Biochemist: The target is a bacterial (S)-ureidoglycine aminohydrolase cupin domain-containing protein, possibly one domain of it.

Its sequence is: MATPTSSAHDTANIDLGAKAEKPNATIPGTADAAVTVWEDDRIDTGLWECTPGAFAATRVGYTEICTILSGTVTLEVEGAEPELFGPGDVMVTPSGWEGTWIVHEPLRKHYTIIKD

The starting nanobody, numbered sequentially along its chain, is: QWQLVESGGGLVQAGGSLRLSCTASGFDFSASTMGWYRQTAGNEREWVALILTDGYELYADSVKGRFTISRDNAKNTVYLQMNSLKPEDTAVYYCTAIALPGPGSRPERYWGQGTPVTVSS

The two are predicted to dock like this:
Amino acid sequence: MATPTSSAHDTANIDLGAKAEKPNATIPGTADAAVTVWEDDRIDTGLWECTPGAFAATRVGYTEICTILSGTVTLEVEGAEPELFGPGDVMVTPSGWEGTWIVHEPLRKHYTIIKD
Amino acid sequence: QWQLVESGGGLVQAGGSLRLSCTASGFDFSASTMGWYRQTAGNEREWVALILTDGYELYADSVKGRFTISRDNAKNTVYLQMNSLKPEDTAVYYCTAIALPGPGSRPERYWGQGTPVTVSS
């Protein structure tokens, strides 16, 4: 039996729906939206976007690989130099990672979550 | 060529106050996130405060309630008002900017040369 492709085309222009305020926002009004491309018990991959703002994030039980499609963001990790990301950049936040995302302009990414 | 020029550092007694200034040129200040980081010998720079383009302020937990960041877009200047200073605040303070050098350009982080702050007991 053939297994069909799951795909997203023209990722910069896909409507991700209404944004909702992040429960972990450190700046009030920081909001995000996402659309899943594929999800199973190993992997969750899709598109995500976020308003300018800031939020705390942790990776418990999974690693996330992101490619930035548009916008800019700084990752702040205690004890490390701040790291700036923009379009075309790839980041990996492995299981156990903790930090703050500071979104400088509207941000869109392709994410892939790999469950432990 | 862009510049970030810090001033206002120095020696101060614990419990005292200092105001740092950073004047920017060579990039679009009003479209840039501005901020302050600090560094002690042998350590990486740590964030102190950031101010976003819409004026929202972010503070490290260690300085909340004591430090205030502000910006004056007409003067291309960001300030850090530091009150109730502690010996633990002793560091070199760096002005920083997240700037877009031009259309289609990637964002870049700029650092000033740093201004030393010493808080004595």

Where is the site?

Structural biologist: It spans strands and loops of the target, including hydrophobic I27, L84 and I102, polar T74 and H104, and acidic E81 and D89. All structures and binding changes here are computational predictions, not observations.

Biochemist: The first trial swaps the binder's T33->Q. What happens?

Structural biologist: T33 in CDR1 rests against target H104 and hydrogen-bonds to it. Predicted affinity falls sharply. The variant has no reliable pose, but glutamine may be too long for this spot.

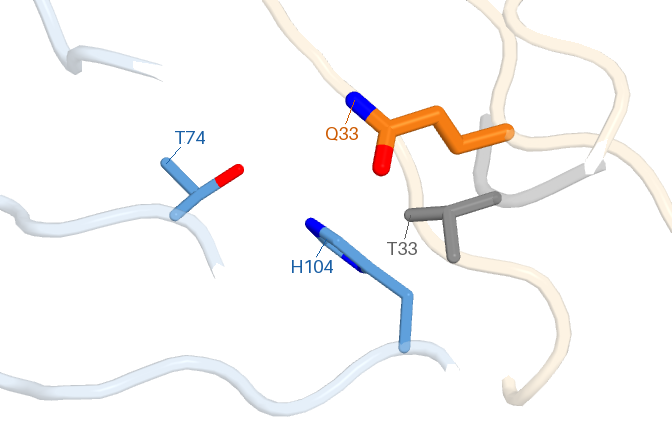
T33->Q beside target T74 and H104, with the old side chain gray, the new one orange and target residues blue. Each close-up shows one of several predicted models, with close polar atoms joined by dashes; some don't hold up in repeat predictions, and the text doesn't count them.

Biochemist: What about R106->M?

Structural biologist: R106 in CDR3 forms a salt bridge with target D89 and a hydrogen bond to the P87 backbone. The modelled interaction gets much weaker. Its geometry is uncertain, though losing the positive charge is a likely cause.

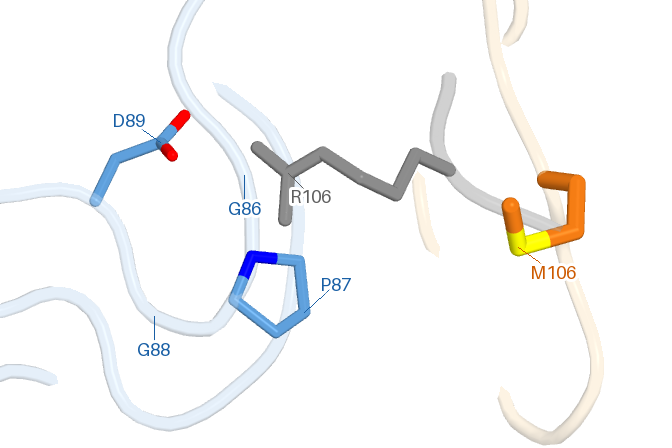
R106->M overlaid on the earlier pose, near target G86, P87, G88 and D89.

Biochemist: And L58->I?

Structural biologist: L58 in CDR2 lies against target I27, A54 and I102. The swap is expected to reduce affinity greatly. No clear pose emerges; branching closer to the backbone may spoil the fit.

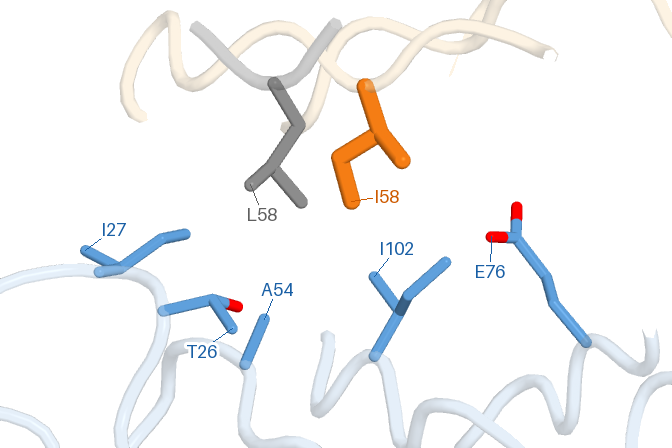
L58->I with target I27, A54 and I102.

Biochemist: How does L52->N fare?

Structural biologist: L52, also in CDR2, contacts target I27. This variant is expected to be a far weaker binder. It cannot be placed reliably, but a polar amide probably replaces hydrophobic packing poorly.

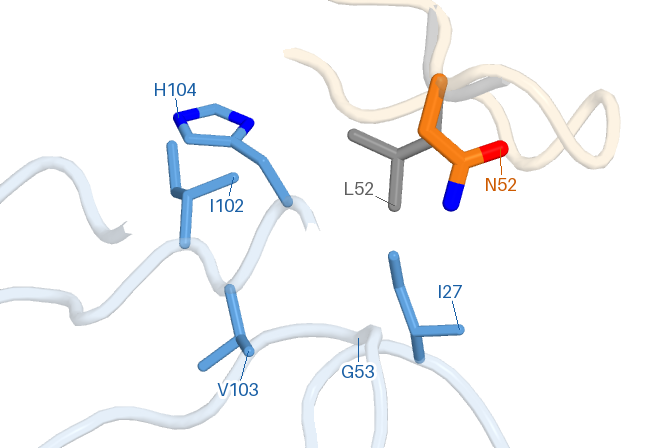
L52->N overlaid on the earlier pose, near target I27, I102 and H104.

Biochemist: What does Y56->F/E108->D do?

Structural biologist: Y56 in CDR2 meets target I27 and P28, while E108 in CDR3 grazes L84. Predicted affinity rises, and this becomes the parent sequence, the base for further swaps. F56 keeps the I27 contact, and D108 still grazes L84. Elsewhere, binder L100 gains contact with target H104, and binder P103 gains a backbone hydrogen bond with target G71. This trial alone cannot separate the two swaps.

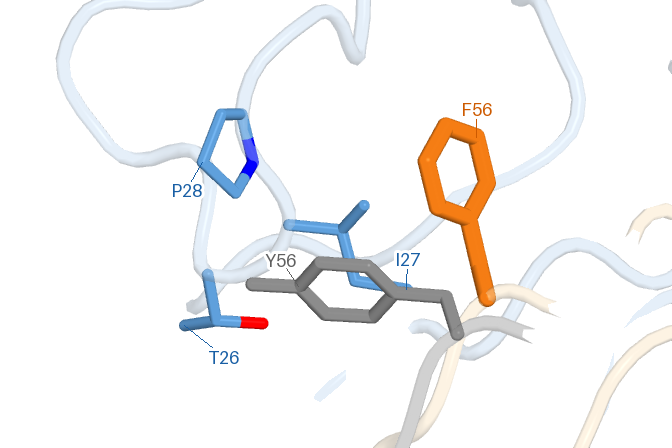
Y56->F with target T26, I27 and P28.

Biochemist: What about R106->I?

Structural biologist: The arginine still engages target D89 and the P87 backbone. Predicted affinity falls steeply. The pose is unresolved, but isoleucine, like methionine, cannot supply a salt bridge, which suggests that the charge matters.

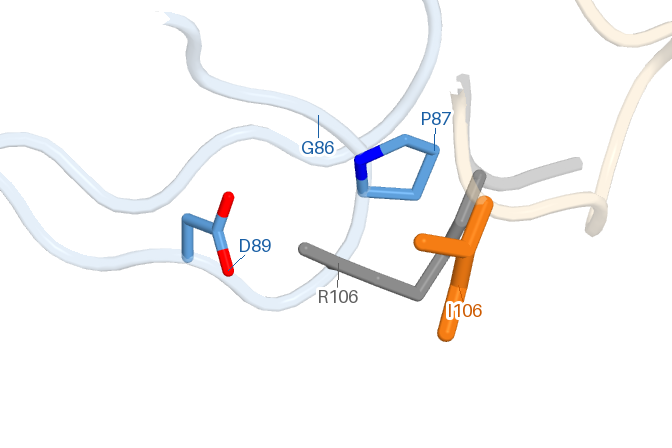
R106->I with target G86, P87 and D89.

Biochemist: And P103->S?

Structural biologist: P103 in CDR3 makes that backbone bond with target G71. The modelled interaction gets weaker, with no dependable pose. Serine could make the same bond, so proline's stiffness may be what helps.

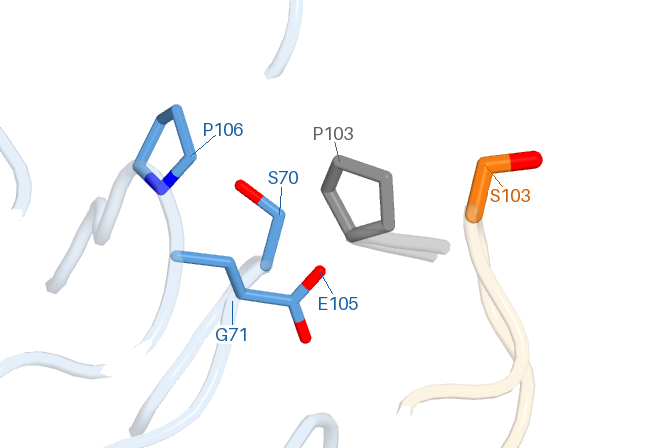
P103->S with target S70, G71, E105 and P106.

Biochemist: What happens with the reversal, F56->Y?

Structural biologist: F56 leans on target I27. Predicted affinity is about unchanged, and the parent sequence keeps phenylalanine. Tyrosine touches I27 and adds a hydrogen bond to the P28 backbone, without evident benefit. This variant differs from the start only by E108->D, pointing to that swap for the earlier gain, perhaps through the shape of CDR3.

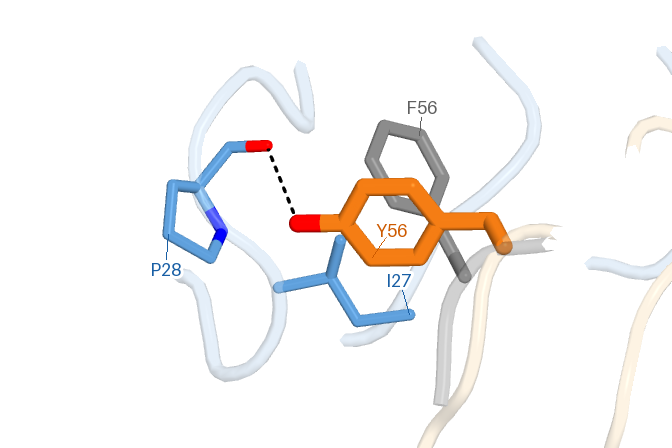
F56->Y with target I27 and P28.

Biochemist: How about L52->I/G104->L?

Structural biologist: L52 now only brushes target P52, G53, V103 and H104, and G104 in CDR3 skims P87. The pair is expected to reduce affinity greatly. No trustworthy pose results, and neither swap can be blamed alone.

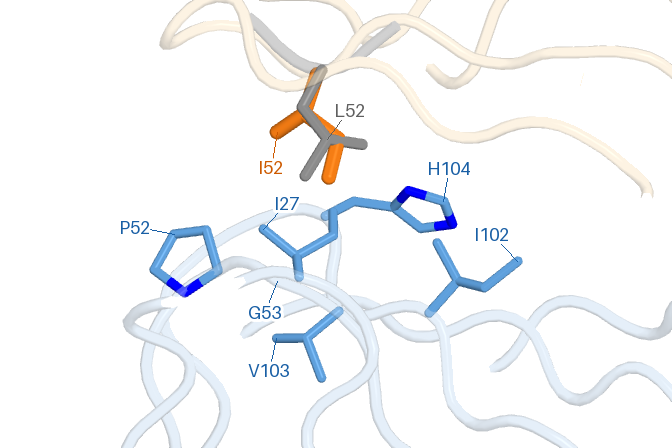
L52->I with target P52, G53, V103 and H104.

Biochemist: And L52->W/S105->Q?

Structural biologist: L52 has those same light contacts, and S105 in CDR3 just reaches target P87. The modelled interaction gets far weaker, leaving the placement uncertain. Tryptophan may be too bulky, but the glutamine could also contribute.

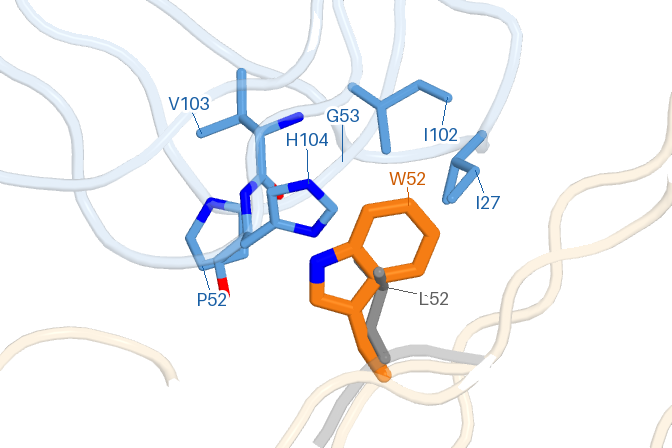
L52->W overlaid on the earlier pose, near target P52, G53, V103 and H104.

Biochemist: What does F56->M do?

Structural biologist: The ring of F56 sits against target I27. The variant is expected to be a stronger binder and becomes the parent sequence. M56 rests on target P52 instead, while binder L58 loses its contacts with target A54 and I102. A flexible hydrophobic chain may let CDR2 settle more comfortably.

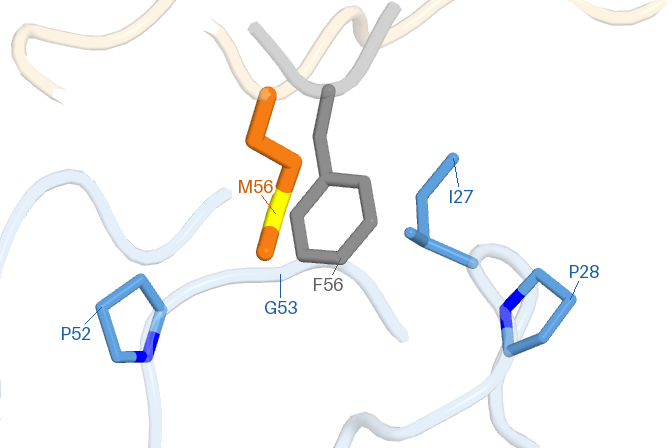
F56->M with target I27, P28, P52 and G53.

Biochemist: How does T33->V fare?

Structural biologist: T33 hydrogen-bonds to target H104. The swap is expected to enhance affinity and joins the parent sequence. V33 only grazes H104. Framework W47 gains contact with target A54 and a backbone hydrogen bond to E76, while binder L50 leaves target I102 and R106 loses its bond to target P87. Given the glutamine result, a small branched shape seems to matter more here than hydrogen bonding.

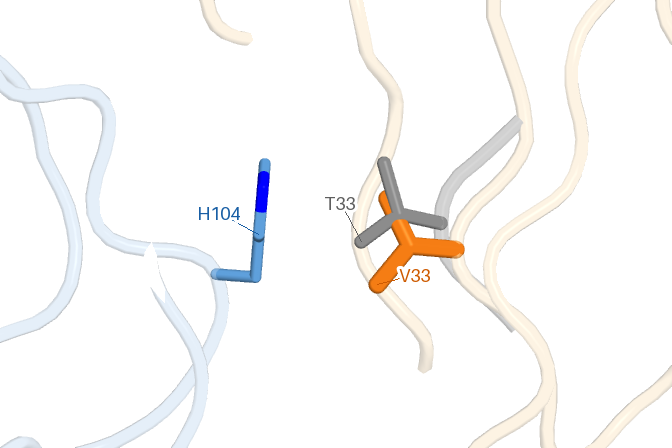
T33->V with target H104.

Biochemist: What about L100->K?

Structural biologist: L100 in CDR3 now lies against target T72 and E105. Predicted affinity falls. Lysine forms a salt bridge with E105, but that apparently does not repay the lost packing and the cost of drawing charges out of water.

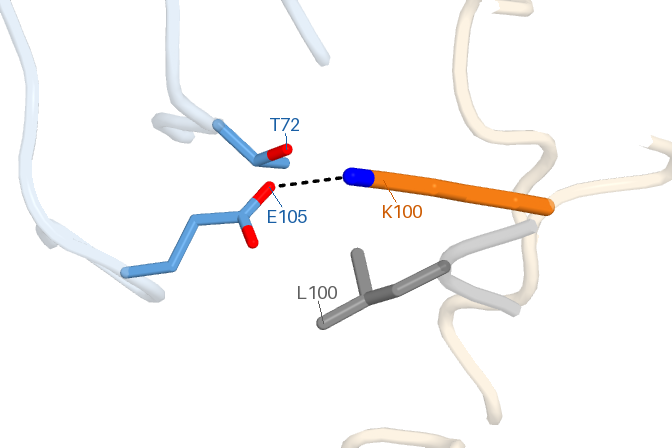
L100->K with target T72 and E105.

Biochemist: And L52->Y?

Structural biologist: In this parent sequence, L52 nestles against target P52 and H104. The modelled interaction gets much weaker. Yet tyrosine keeps both contacts, touches V103, and hydrogen-bonds to H104 and the V103 backbone. Binder P103 and R106 also regain their bonds to the target backbone. However, binder W47 loses its hold on target A54 and E76, so the larger ring may shift the nanobody unfavorably.

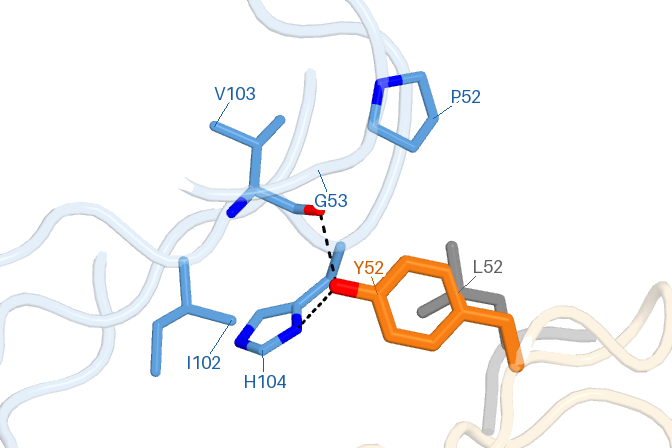
L52->Y with target P52, V103 and H104.

Biochemist: What happens with P107->L?

Structural biologist: P107 in CDR3 sits against target T72, L84 and G86. The variant is expected to be a much weaker binder. Without a reliable pose, I can only suggest that leucine crowds this patch or loosens the loop.

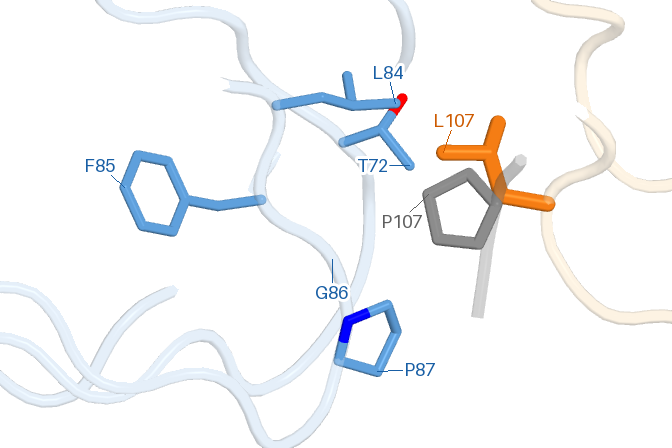
P107->L with target T72, L84 and G86.

Biochemist: How about L58->A?

Structural biologist: L58 now touches target I27 and G53. Predicted affinity falls a long way. Alanine keeps only I27, binder M56 loses target P52, and contacts rearrange around binder V33, W47 and L50. Together with the isoleucine trial, this suggests that both leucine's reach and its shape matter.

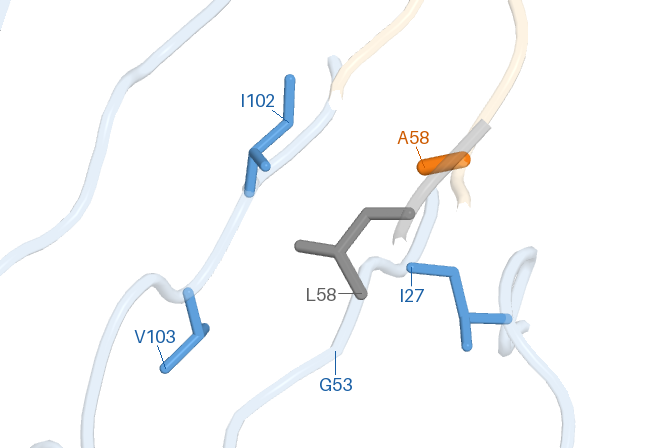
L58->A with target I27, G53, I102 and V103.

Biochemist: What does R109->K do?

Structural biologist: R109 in CDR3 hydrogen-bonds to target T74. The swap is expected to reduce affinity sharply. Lysine lies against target L84 instead, and binder W111 loses target P82, although binder P103 regains its bond with target G71. Charge alone seems insufficient; arginine's longer reach and forked tip probably suit T74.

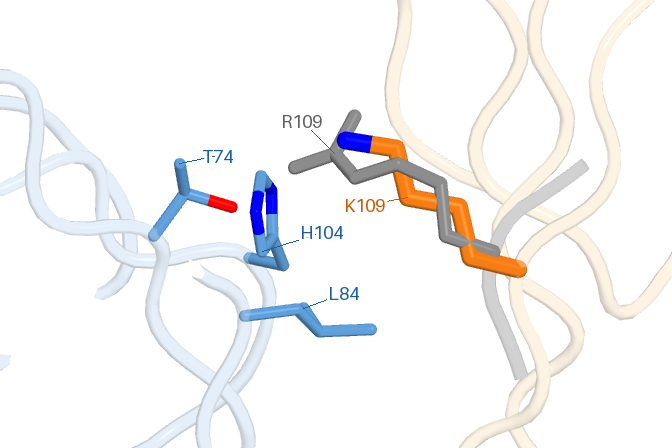
R109->K with target T74, L84 and H104.

Biochemist: And P107->F?

Structural biologist: The proline again starts against target T72, L84 and G86. The modelled interaction gets far weaker, and no pose is convincing. As with leucine, a larger hydrophobic group seems unable to replace the compact, rigid ring.

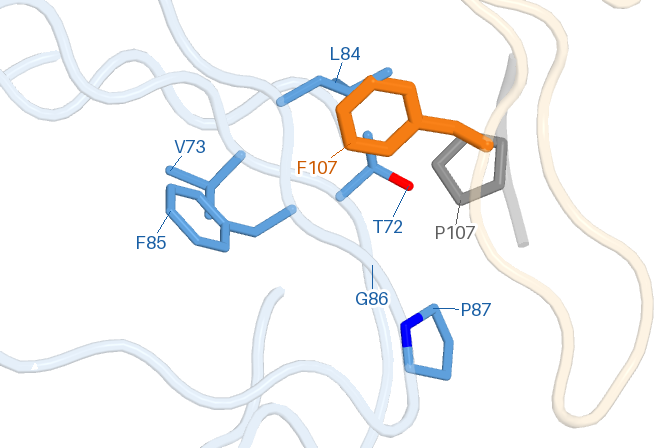
P107->F overlaid on the earlier pose, near target T72, L84 and G86.

Biochemist: Which design comes out best overall?

Structural biologist: The one carrying T33->V/Y56->M/E108->D. It is expected to be a far stronger binder than the start, and its interface is predicted with confidence.

Its sequence is: QWQLVESGGGLVQAGGSLRLSCTASGFDFSASVMGWYRQTAGNEREWVALILTDGMELYADSVKGRFTISRDNAKNTVYLQMNSLKPEDTAVYYCTAIALPGPGSRPDRYWGQGTPVTVSS

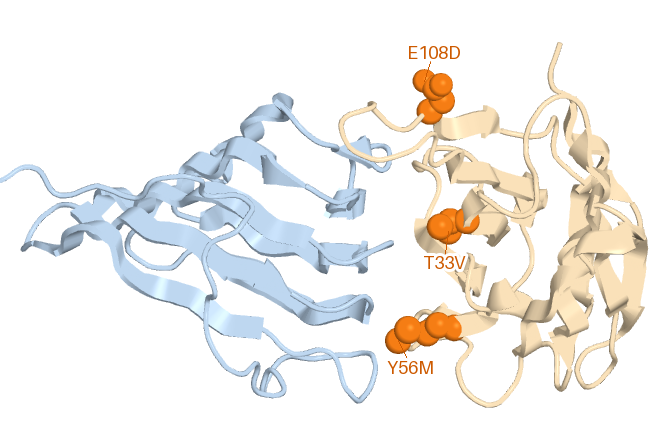
The final complex, with the target pale blue, the binder pale orange and side chains that differ from the start as orange spheres.

Biochemist: So what does this target want from a binder?

Structural biologist: In CDR3, the predictions favor arginines at 106 and 109, facing target D89 and T74, compact P107 against target L84, and L100 against target T72 and E105. Binder P103 and D108 are also favored, possibly for loop shape.

In the other loops, they favor hydrophobic side chains of modest size: V33 near target H104, L52 on target P52 and H104, M56 on target P52, and L58 on target I27 and G53. The framework contributes too, though no trial tests it: Y37 and W111 meet target P82, R45 pairs with target E81, and W47 covers target A54 and I102.

The predictions argue against replacing either arginine, even with lysine at 109, enlarging positions 33 or 107, or changing the size or shape of the leucines at 52 and 58. An added hydrogen bond or salt bridge is no assurance of higher predicted affinity when it disturbs the existing fit.